Substitutions in a minibinder against an OmpA-OmpF family porin

The surface covered by this binder, on an OOP family OmpA-OmpF porin from Rhodobacterales, consisted mostly of helical segments and loops and mixed aromatic, aliphatic and charged side chains. The binder was a 66-residue miniprotein. All structures were computed, and every verdict on binding came from a prediction of the interface, not from an experiment.

Target sequence: MIRAAVVTALLCAWPAFAAELDLPSASMTATDSTPAGTVRLPEAPWAPGAAVPATEGAIRRSVFVVPEAGFTTLQLIAPMRDALGQDGYTQVFSCADAQCGGFDFRFQLDLIGEPDMHVDLGDYRYILMRKPGGDPHSVAMVASSAGRTGFVHVTEVSDSELRDIAVDPMPPETEVELAESPNISDVPDILETMTSTGRAVLADLQFGTGAATLDDEAYASLTALADWLDANPSARIVLVGHTDAVGSLAANTSLSQRRAEAVADRLRQRYGTDATQVQAAGAGYLAPLSSNLTAEGRAANRRVEVVLLSLEQ

Starting binder sequence: MKRNYDDKNYSKNYQTVRHTDDIILYIIFEDGKIYLYRYDKITKEEEFIEEFDTLSEAEKKYRELV

Backbone model:
């Protein structure tokens, strides 16, 4: 019995390179919120005459994009599903393509529109997850693609009264986790990465667990980014904050938003970057770069990315 | 282009139903009708396919095209 498990572990050591392709590198490119609204969250395939459950609350919608990688819809949606599962959400319903019920199912969904989100009816996947008492209590995900570019739409529903009256739960954080000094030789060229793939990790930035403030240092990534933006006044970027899966989704969304805002403020205040060139958004733990099951993966997930939205020629 | 696709000039009320490297099939909802179009991303040509009263009829035509 135990020896068979050891043999299975040896088989799991097989293809050394599969782990590097386990998690798509997704970046948030669109988001909106409705403080009090209603959204239909299907719990079954479409059927004639079947009522679709209406869910009331505070609604946040987000679109995540994985450019030019050719991931399947399962590969696109699984990191978000798994992150939510680690936080105690359970899957209520899932379907793919024709299993969902064709056009009738697709057009029950309330999604951010073109061109920010795309759904190919021949290749999409829907997952609804819930955590009673959670914040959000419901998360619906739709993954699809357009050519080789992947898209994941996320709908979060929370109790509207909690959203309306919540003072920012940014605790007065006095805990600062000592960040390891970045090895400059390991920092990638963010400008080349951003312009070639559409995004880059600002790997030299340091935030402690729960902290939203940058140290008062000069960061090479921000110097390079600011100089590039000054040379390219038509460029528009969004800074997207990310967290590990420690804590609730709502708290991590707020923390990641504030971290992205702190970076945007640093660009504007220290470097004079034009405010119209820089936006900030928080993805919480929904788009992990690495597994949250290891300390190394959690550290990689605590990051801010730059996403290039536009550059006129 | 800043976007993955070259279709920012489409009507705000359109909805994509098929999006490949080469074509976009999309529908427009207007006055209780459903209008199906094809956009060829290579030639940049737009073609009206057909109009329908129901999503089921539109989907039947869509399945003939894919």
């Amino acid at each position: 019995m135990i020896r068979a498990a050891v043999v299975t572990a040896l088989l799991c050591a097989w293809p050394a390179f599969a782990a590097e392709l386990d998690l798509p590198s997704a970046s948030m490119t669109a988001t909106d919120s409705t403080p009090a609204g209603t959204v239909r969250l299907p719990e079954a395939p479409w059927a004639p005459g079947a009522a679709v459950p209406a869910t009331e609350g505070a609604i946040r919608r987000s679109v995540f994009v994985v450019p030019e990688a050719g991931f399947t819809t399962l590969q696109l949606i699984a990191p978000m599903r798994d992150a939510l599962g680690q936080d105690g959400y359970t899957q209520v319903f899932s379907c793919a393509d024709a299993q969902c019920g064709g056009f009738d199912f697709r057009f029950q969904l309330d999604l951010i529109g073109e061109p920010d989100m795309h759904v190919d009816l021949g290749d999409y996947r829907y997952i609804l997850m819930r955590k009673p008492g959670g914040d959000p209590h419901s998360v619906a995900m739709v993954a699809s693609s357009a050519g080789r570019t992947g898209f994941v739409h996320v709908t979060e529903v929370s109790d509207s009264e909690l959203r309306d009256i919540a003072v920012d739960p940014m605790p007065p954080e006095t805990e600062v986790e000592l960040a390891e000094s970045p090895n400059i030789s390991d920092v990638p060229d963010i400008l080349e990465t951003m312009t070639s793939t559409g995004r880059a990790v600002l790997a030299d930035l340091q935030f402690g667990t729960g902290a939203a403030t940058l140290d008062d240092e000069a960061y090479a990534s921000l110097t390079a980014l600011a100089d590039w933006l000054d040379a390219n006044p038509s460029a528009r970027i969004v800074l997207v904050g990310h967290t590990d899966a420690v804590g609730s989704l709502a708290a991590n969304t707020s923390l990641s938003q504030r971290r992205a805002e702190a970076v945007a403020d640093r660009l504007r205040q220290r470097y004079g970057t034009d405010a119209t060139q820089v936006q900030a958004a928080g993805a919480g733990y929904l788009a992990p770069l690495s597994s949250n099951l290891t300390a190394e993966g959690r550290a990689a997930n605590r990051r801010v990315e730059v996403v290039l939205l536009s550059l006129e020629q | 282009m800043k976007r993955n696709y070259d279709d920012k000039n489409y009507s705000k009320n359109y909805q994509t139903v098929r999006h490949t490297d080469d074509i976009i099939l999309y529908i427009i909802f207007e006055d209780g009708k459903i209008y199906l179009y094809r956009y060829d991303k290579i030639t940049k040509e737009e073609e009206f396919i057909e109009e329908f009263d129901t999503l089921s009829e539109a989907e039947k035509k869509y399945r003939e095209l894919v």

In the starting model, the binder's first strand ran along the target's loops, with V17 hydrogen bonded backbone to backbone with target L121. Binder L55, A58, E59 and Y62, all in the helix, gathered around target F103, while I27 and F29 in the second strand met target F107. Each design below was made from, and compared with, the best one so far, called the parent. Substitutions always refer to the binder.

1. When R18Y/A58F was introduced, the complex was predicted to be weaker. In the parent, strand residue R18 formed a salt bridge with target D120, and helix residue A58 lay against target F103. The variant could not be placed reliably, so its contacts were unknown. Tyrosine removed a positive charge and phenylalanine may have crowded F103, but the two effects could not be separated. The parent was retained.

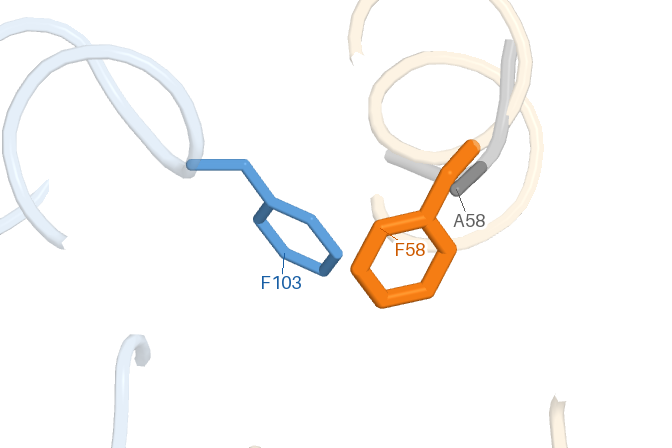
A58F beside target F103, with the variant laid onto the parent's pose; in close-ups the old side chain is gray, the new one orange and the target's residues blue. Only one of the repeated predictions is pictured each time, with dashes for its possible hydrogen bonds; some don't hold up in repeat predictions, and the text doesn't count them.

2. The K2R/R18Q variant's predicted engagement with the target remained about steady. Loop position 2 made no lasting contact with either side chain. Q18 gave up the salt bridge and only grazed target D120, suggesting that a neutral polar residue could stand in for arginine in this background. Neither substitution was carried forward.

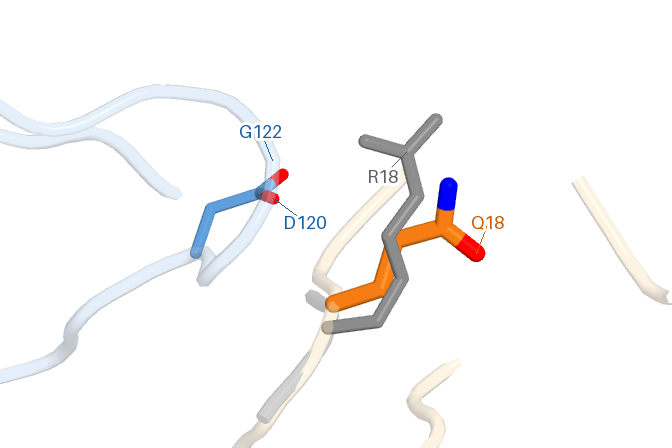
R18Q with target D120 and G122.

3. With Q15G/T20I in the binder, binding was expected to stay about the same. Strand residue Q15 had hydrogen bonded to target R106 and rested on F107, whereas glycine only brushed target F107 and E114. In the following loop, I20 lost the faint contact of T20 with target G147. The pose shifted, and binder Y62 lost its hydrogen bond to the target's G122 backbone. The contacts did not explain why these losses cost so little. The parent was unchanged.

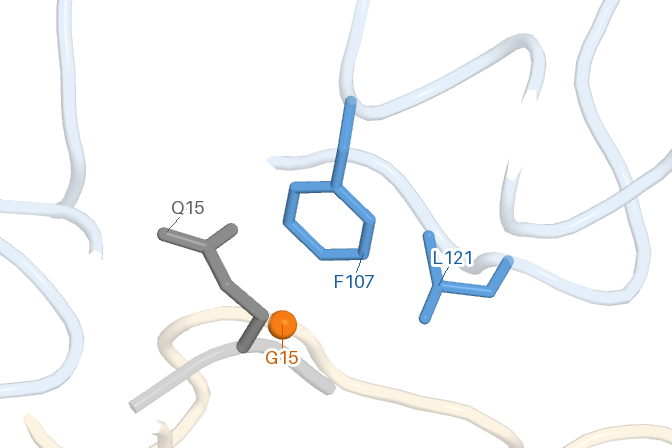
Q15G with target F107 and L121, the parent laid onto the new pose.

4. When A58M/E59M was introduced, the modelled complex was far weaker. Both positions lay in the helix and had touched target F103. E59 had also rested against target G102 and hydrogen bonded to the F103 backbone. No dependable pose emerged for the variant. A methionine side chain could not be expected to replace that bond, and the added bulk at 58 may also have hurt. The design was dropped.

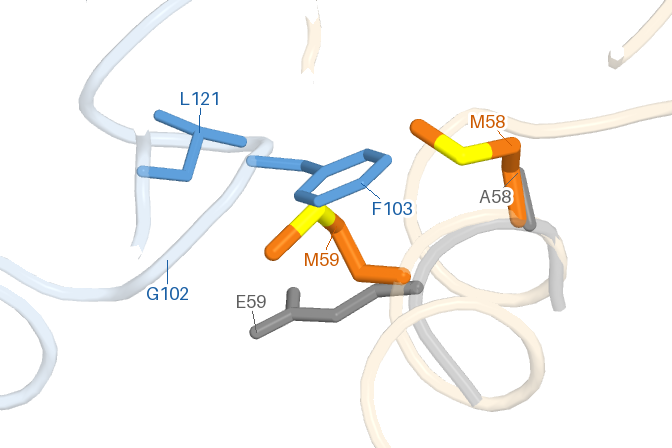
E59M and A58M with target G102, F103 and L121, the variant laid onto the parent's pose.

5. The R3M/E59R variant's computed engagement faded sharply. Loop residue R3 had made no lasting contact, which pointed to position 59 as the likelier cause. E59 sat close to the like charge of target D104, so a positive residue might have seemed attractive. Arginine, however, cannot accept a hydrogen bond from a backbone amide as a carboxylate can. The variant found no convincing placement, and the parent stood.

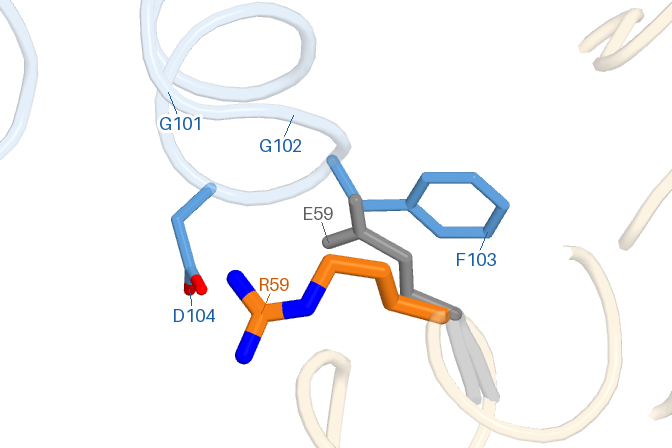
E59R with target G101, G102, F103 and D104, the variant laid onto the parent's pose.

6. With S11G/H19I introduced, binding was predicted to improve. Loop position 11 stayed clear of the target before and after. On the first strand, H19 had leaned on target A146; I19 lay against both H118 and A146 and formed a backbone-to-backbone hydrogen bond with target G147. Elsewhere, binder T16 settled against target E114, and binder Y62 gained contact with G122 and a hydrogen bond to D120. Isoleucine is nonpolar and favors strand conformations, so it plausibly seated this end of the strand, although it was not tested alone. This design became the parent.

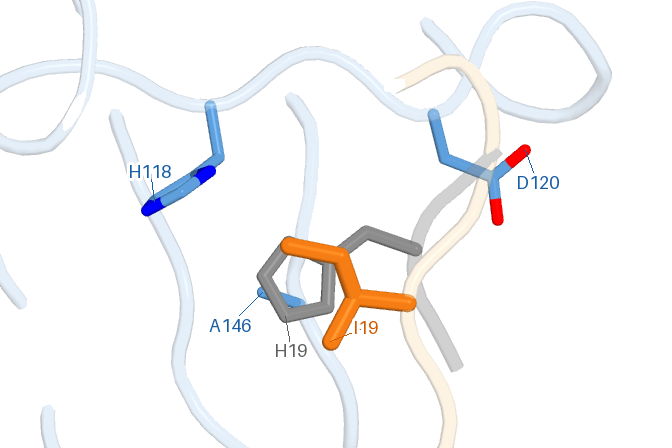
H19I with target H118, D120 and A146.

7. When G11A/L55F was introduced, the complex was computed to be weaker. Position 11 again made no lasting contact. In the helix, F55 touched the same target residues as L55, namely F103, D104 and F107, but neighboring binder S56 lost a hydrogen bond to D104. The larger, rigid ring may have nudged the helix out of place. Both substitutions were discarded.

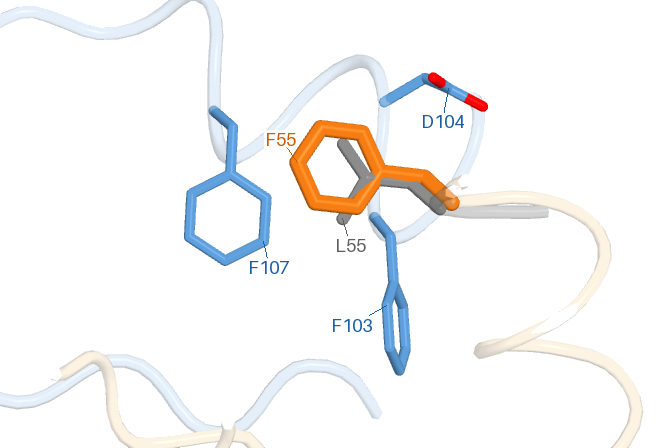
L55F with target F103, D104 and F107.

8. The E59L/R63K variant's predicted engagement fell steeply, and no reliable pose was obtained. Helix residue R63 had only skimmed target D97, A98, L121 and G122, and lysine conserved its charge. Leucine at 59 offered nonpolar surface to target G102 and F103 but no side-chain partner for the F103 backbone, which seemed the more serious change. The parent was kept.

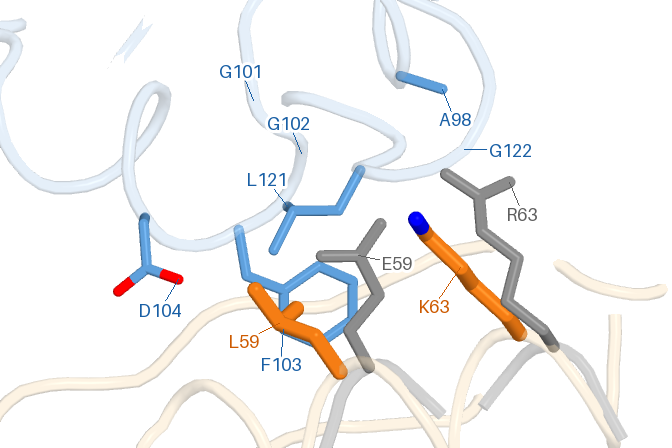
E59L and R63K with target A98, G101, G102, F103, D104, L121 and G122, the variant laid onto the parent's pose.

9. With Y10L/E59Q in the binder, binding was expected to weaken greatly. Loop residue Y10 had no lasting target contact in this parent. Glutamine kept nearly the shape of E59 and could still accept a hydrogen bond, yet the variant could not be placed with confidence. This suggested that the charged carboxylate itself mattered at the target's F103 backbone, although a contribution from Y10L could not be excluded. The design was set aside.

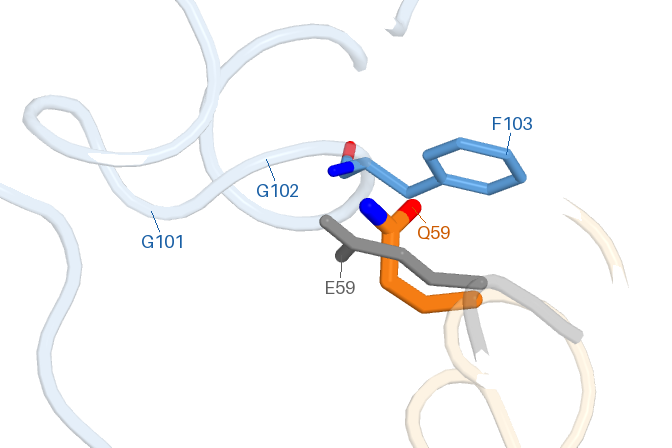
E59Q with target G101, G102 and F103, the variant laid onto the parent's pose.

10. When Q15L/R18Y was introduced, the predicted complex was much weaker. In this parent, Q15 rested on target F107 and hydrogen bonded to target E114; leucine kept only the F107 contact. Y18 lost the salt bridge and scarcely reached target D120, and binder T16 came away from E114. Designs 2 and 3 had tolerated losing polar contacts at these strand positions separately, so the combined loss, or a poor fit of the hydrophobic replacements, may have been responsible. The parent remained.

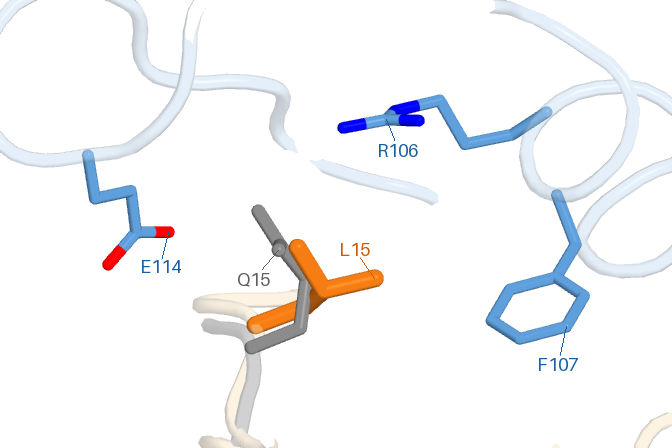
Q15L with target R106, F107 and E114.

11. The I19E/D21E variant's modelled engagement faded. E19 still touched target A146 and made a backbone hydrogen bond to D120, but lost the contact with H118 and the backbone pairing with G147. In the loop, E21 lost the slight contact of D21 with target G147. Binder Y14, Q15 and T16 gained contacts with target E114, R106 and H118, respectively. Against this, the salt bridge from binder R18 broke, T16 left target E114, and binder E59 left target G102. A carboxylate near the acidic D120 probably suited the site less than isoleucine did. Neither substitution was kept.

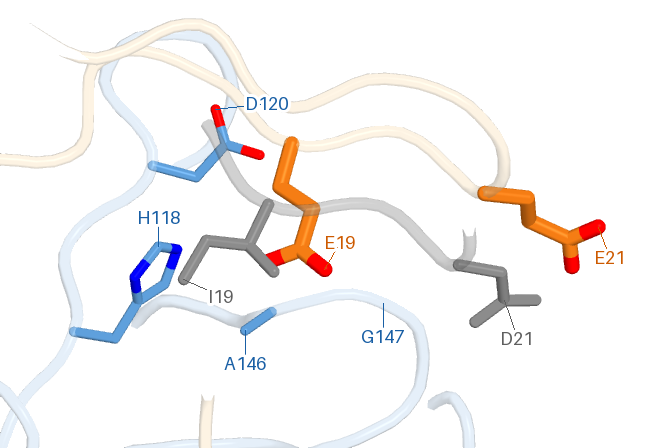
I19E and D21E with target H118, D120, A146 and G147.

12. With L55N/Y62I introduced, binding was predicted to weaken severely. In the helix, L55 had covered target F103, D104 and F107, while Y62 had met target F103 and G122 and hydrogen bonded to D120. The variant had no trustworthy pose. A polar residue at 55 and the loss of the ring at 62 probably both eroded the nonpolar cover over F103, though their shares were unknown. The parent was retained.

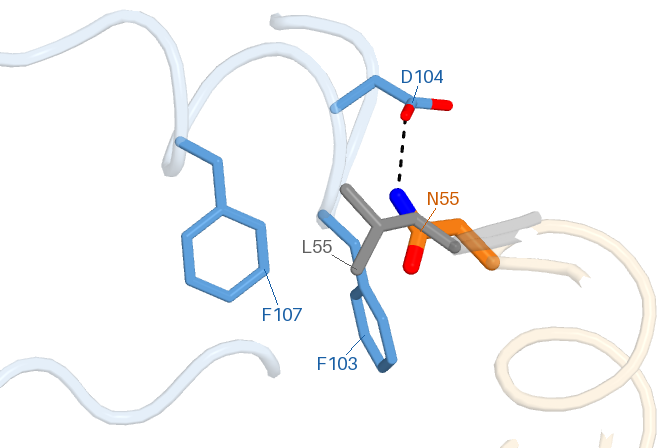
L55N with target F103, D104 and F107.

13. When Y10R/E59A was introduced, the computed complex was far weaker. Y10 had made no lasting contact, whereas alanine at 59 removed both the carboxylate that bonded to the target's F103 backbone and much of the side chain that met G102. No reliable placement was found. Since even a small residue fared this way, crowding alone was an unlikely explanation for the results at 59. The design was dropped.

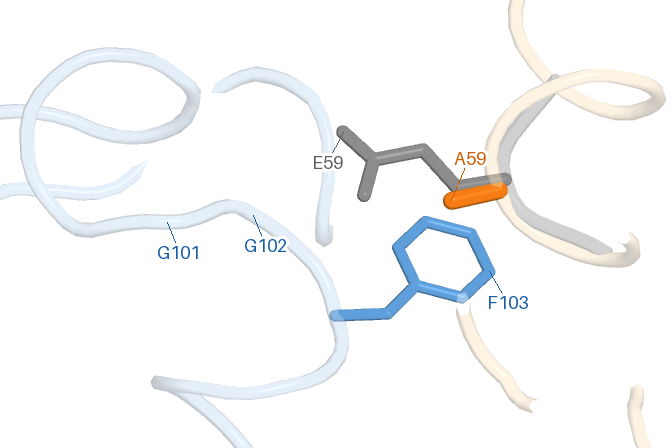
E59A with target G101, G102 and F103, the variant laid onto the parent's pose.

14. The T16P/R18K variant's predicted engagement intensified. On the first strand, P16 kept contact with target E114 but lost the backbone and side-chain hydrogen bonds that T16 had made to it. K18 preserved both the contact and the salt bridge with target D120. Binder Y62 gained contact with target L121, while binder V17 lost contact with F103. These exchanges did not readily explain the gain; proline may have stiffened the backbone in a useful shape, but neither substitution was isolated. This design became the parent.

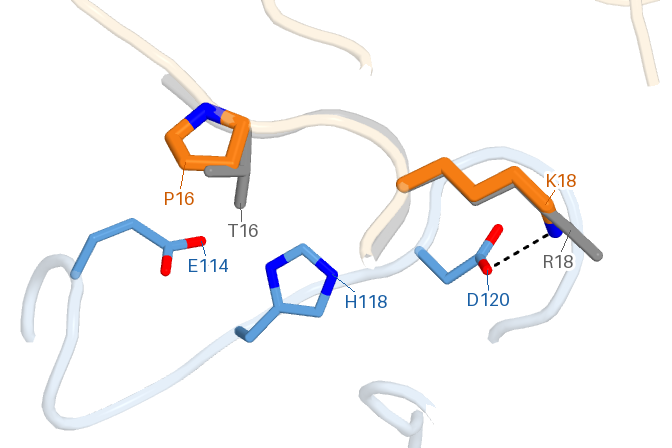
T16P and R18K with target E114, H118 and D120.

15. With A58T/Y62F in the binder, binding was expected to improve. T58 lay against target F103, as alanine had. F62 kept the ring's contacts with target F103, L121 and G122 but shed the hydrogen bonds to D120 and the G122 backbone, and binder V17 regained contact with F103. The tyrosine hydroxyl thus appeared dispensable, and the pair may have fitted more closely around F103. Both substitutions were carried forward.

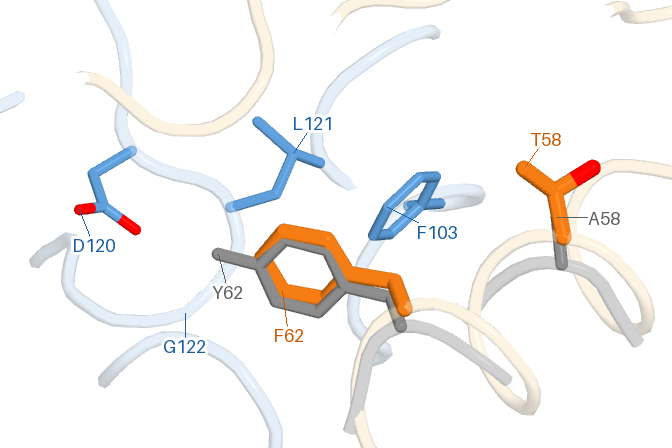
Y62F and A58T with target F103, D120, L121 and G122.

16. When Y10F/K18L was introduced, the complex was predicted to be weaker. In this parent, loop residue Y10 had come to rest on target E114 and P115, whereas F10 only grazed E114. L18 lost the salt bridge and made only glancing contact with target H118 and D120. Either change could have contributed, since both removed a polar group from beside an acidic target residue. The parent stood.

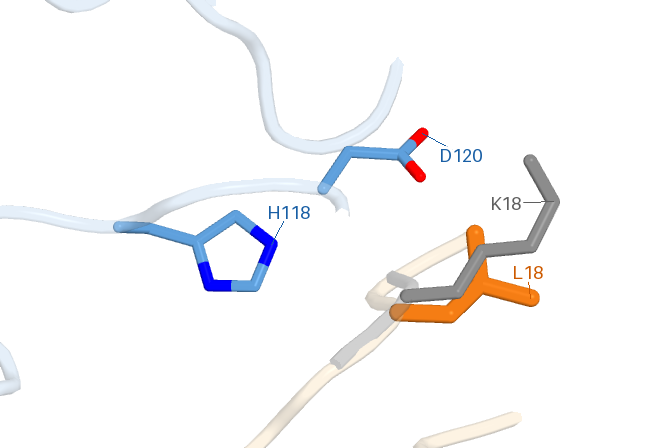
K18L with target H118 and D120.

Design 15 was the best overall. It carried S11G/T16P/R18K/H19I/A58T/Y62F, had a confidently modelled interface, and was predicted to bind far better than the starting design.

Final binder sequence: MKRNYDDKNYGKNYQPVKITDDIILYIIFEDGKIYLYRYDKITKEEEFIEEFDTLSETEKKFRELV

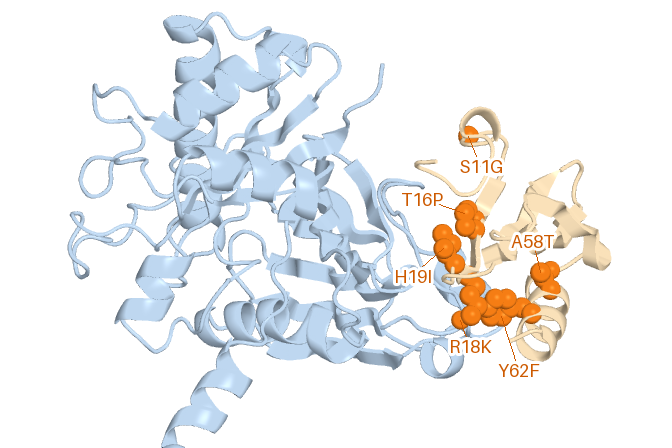
The whole final complex, with the target pale blue, the binder pale orange and the side chains that differ from the start as orange spheres.

The predictions favored a binder that surrounded target F103 and F107 with fitted, largely nonpolar side chains: leucine at 55, a small residue such as threonine at 58 and an aromatic ring at 62, supported by V17, I27 and F29, which were never varied. Glutamate at 59, bonded to the target's F103 backbone, was the clearest preference despite nearby target D104. Every design replacing it fared far worse, although each also carried a second substitution.

Along the first strand, the predictions favored backbone pairing from V17 to target L121 and from a nonpolar I19 to target G147. They also favored lysine or arginine at 18 facing target D120, with glutamine tolerated, and Q15, P16 and Y10 beside target E114. The choices to avoid, all judged from paired substitutions, were any of the tested replacements for E59, bulky residues at 58, phenylalanine or asparagine at 55, isoleucine at 62, an acid at 19, leucine at 15, and tyrosine or leucine at 18.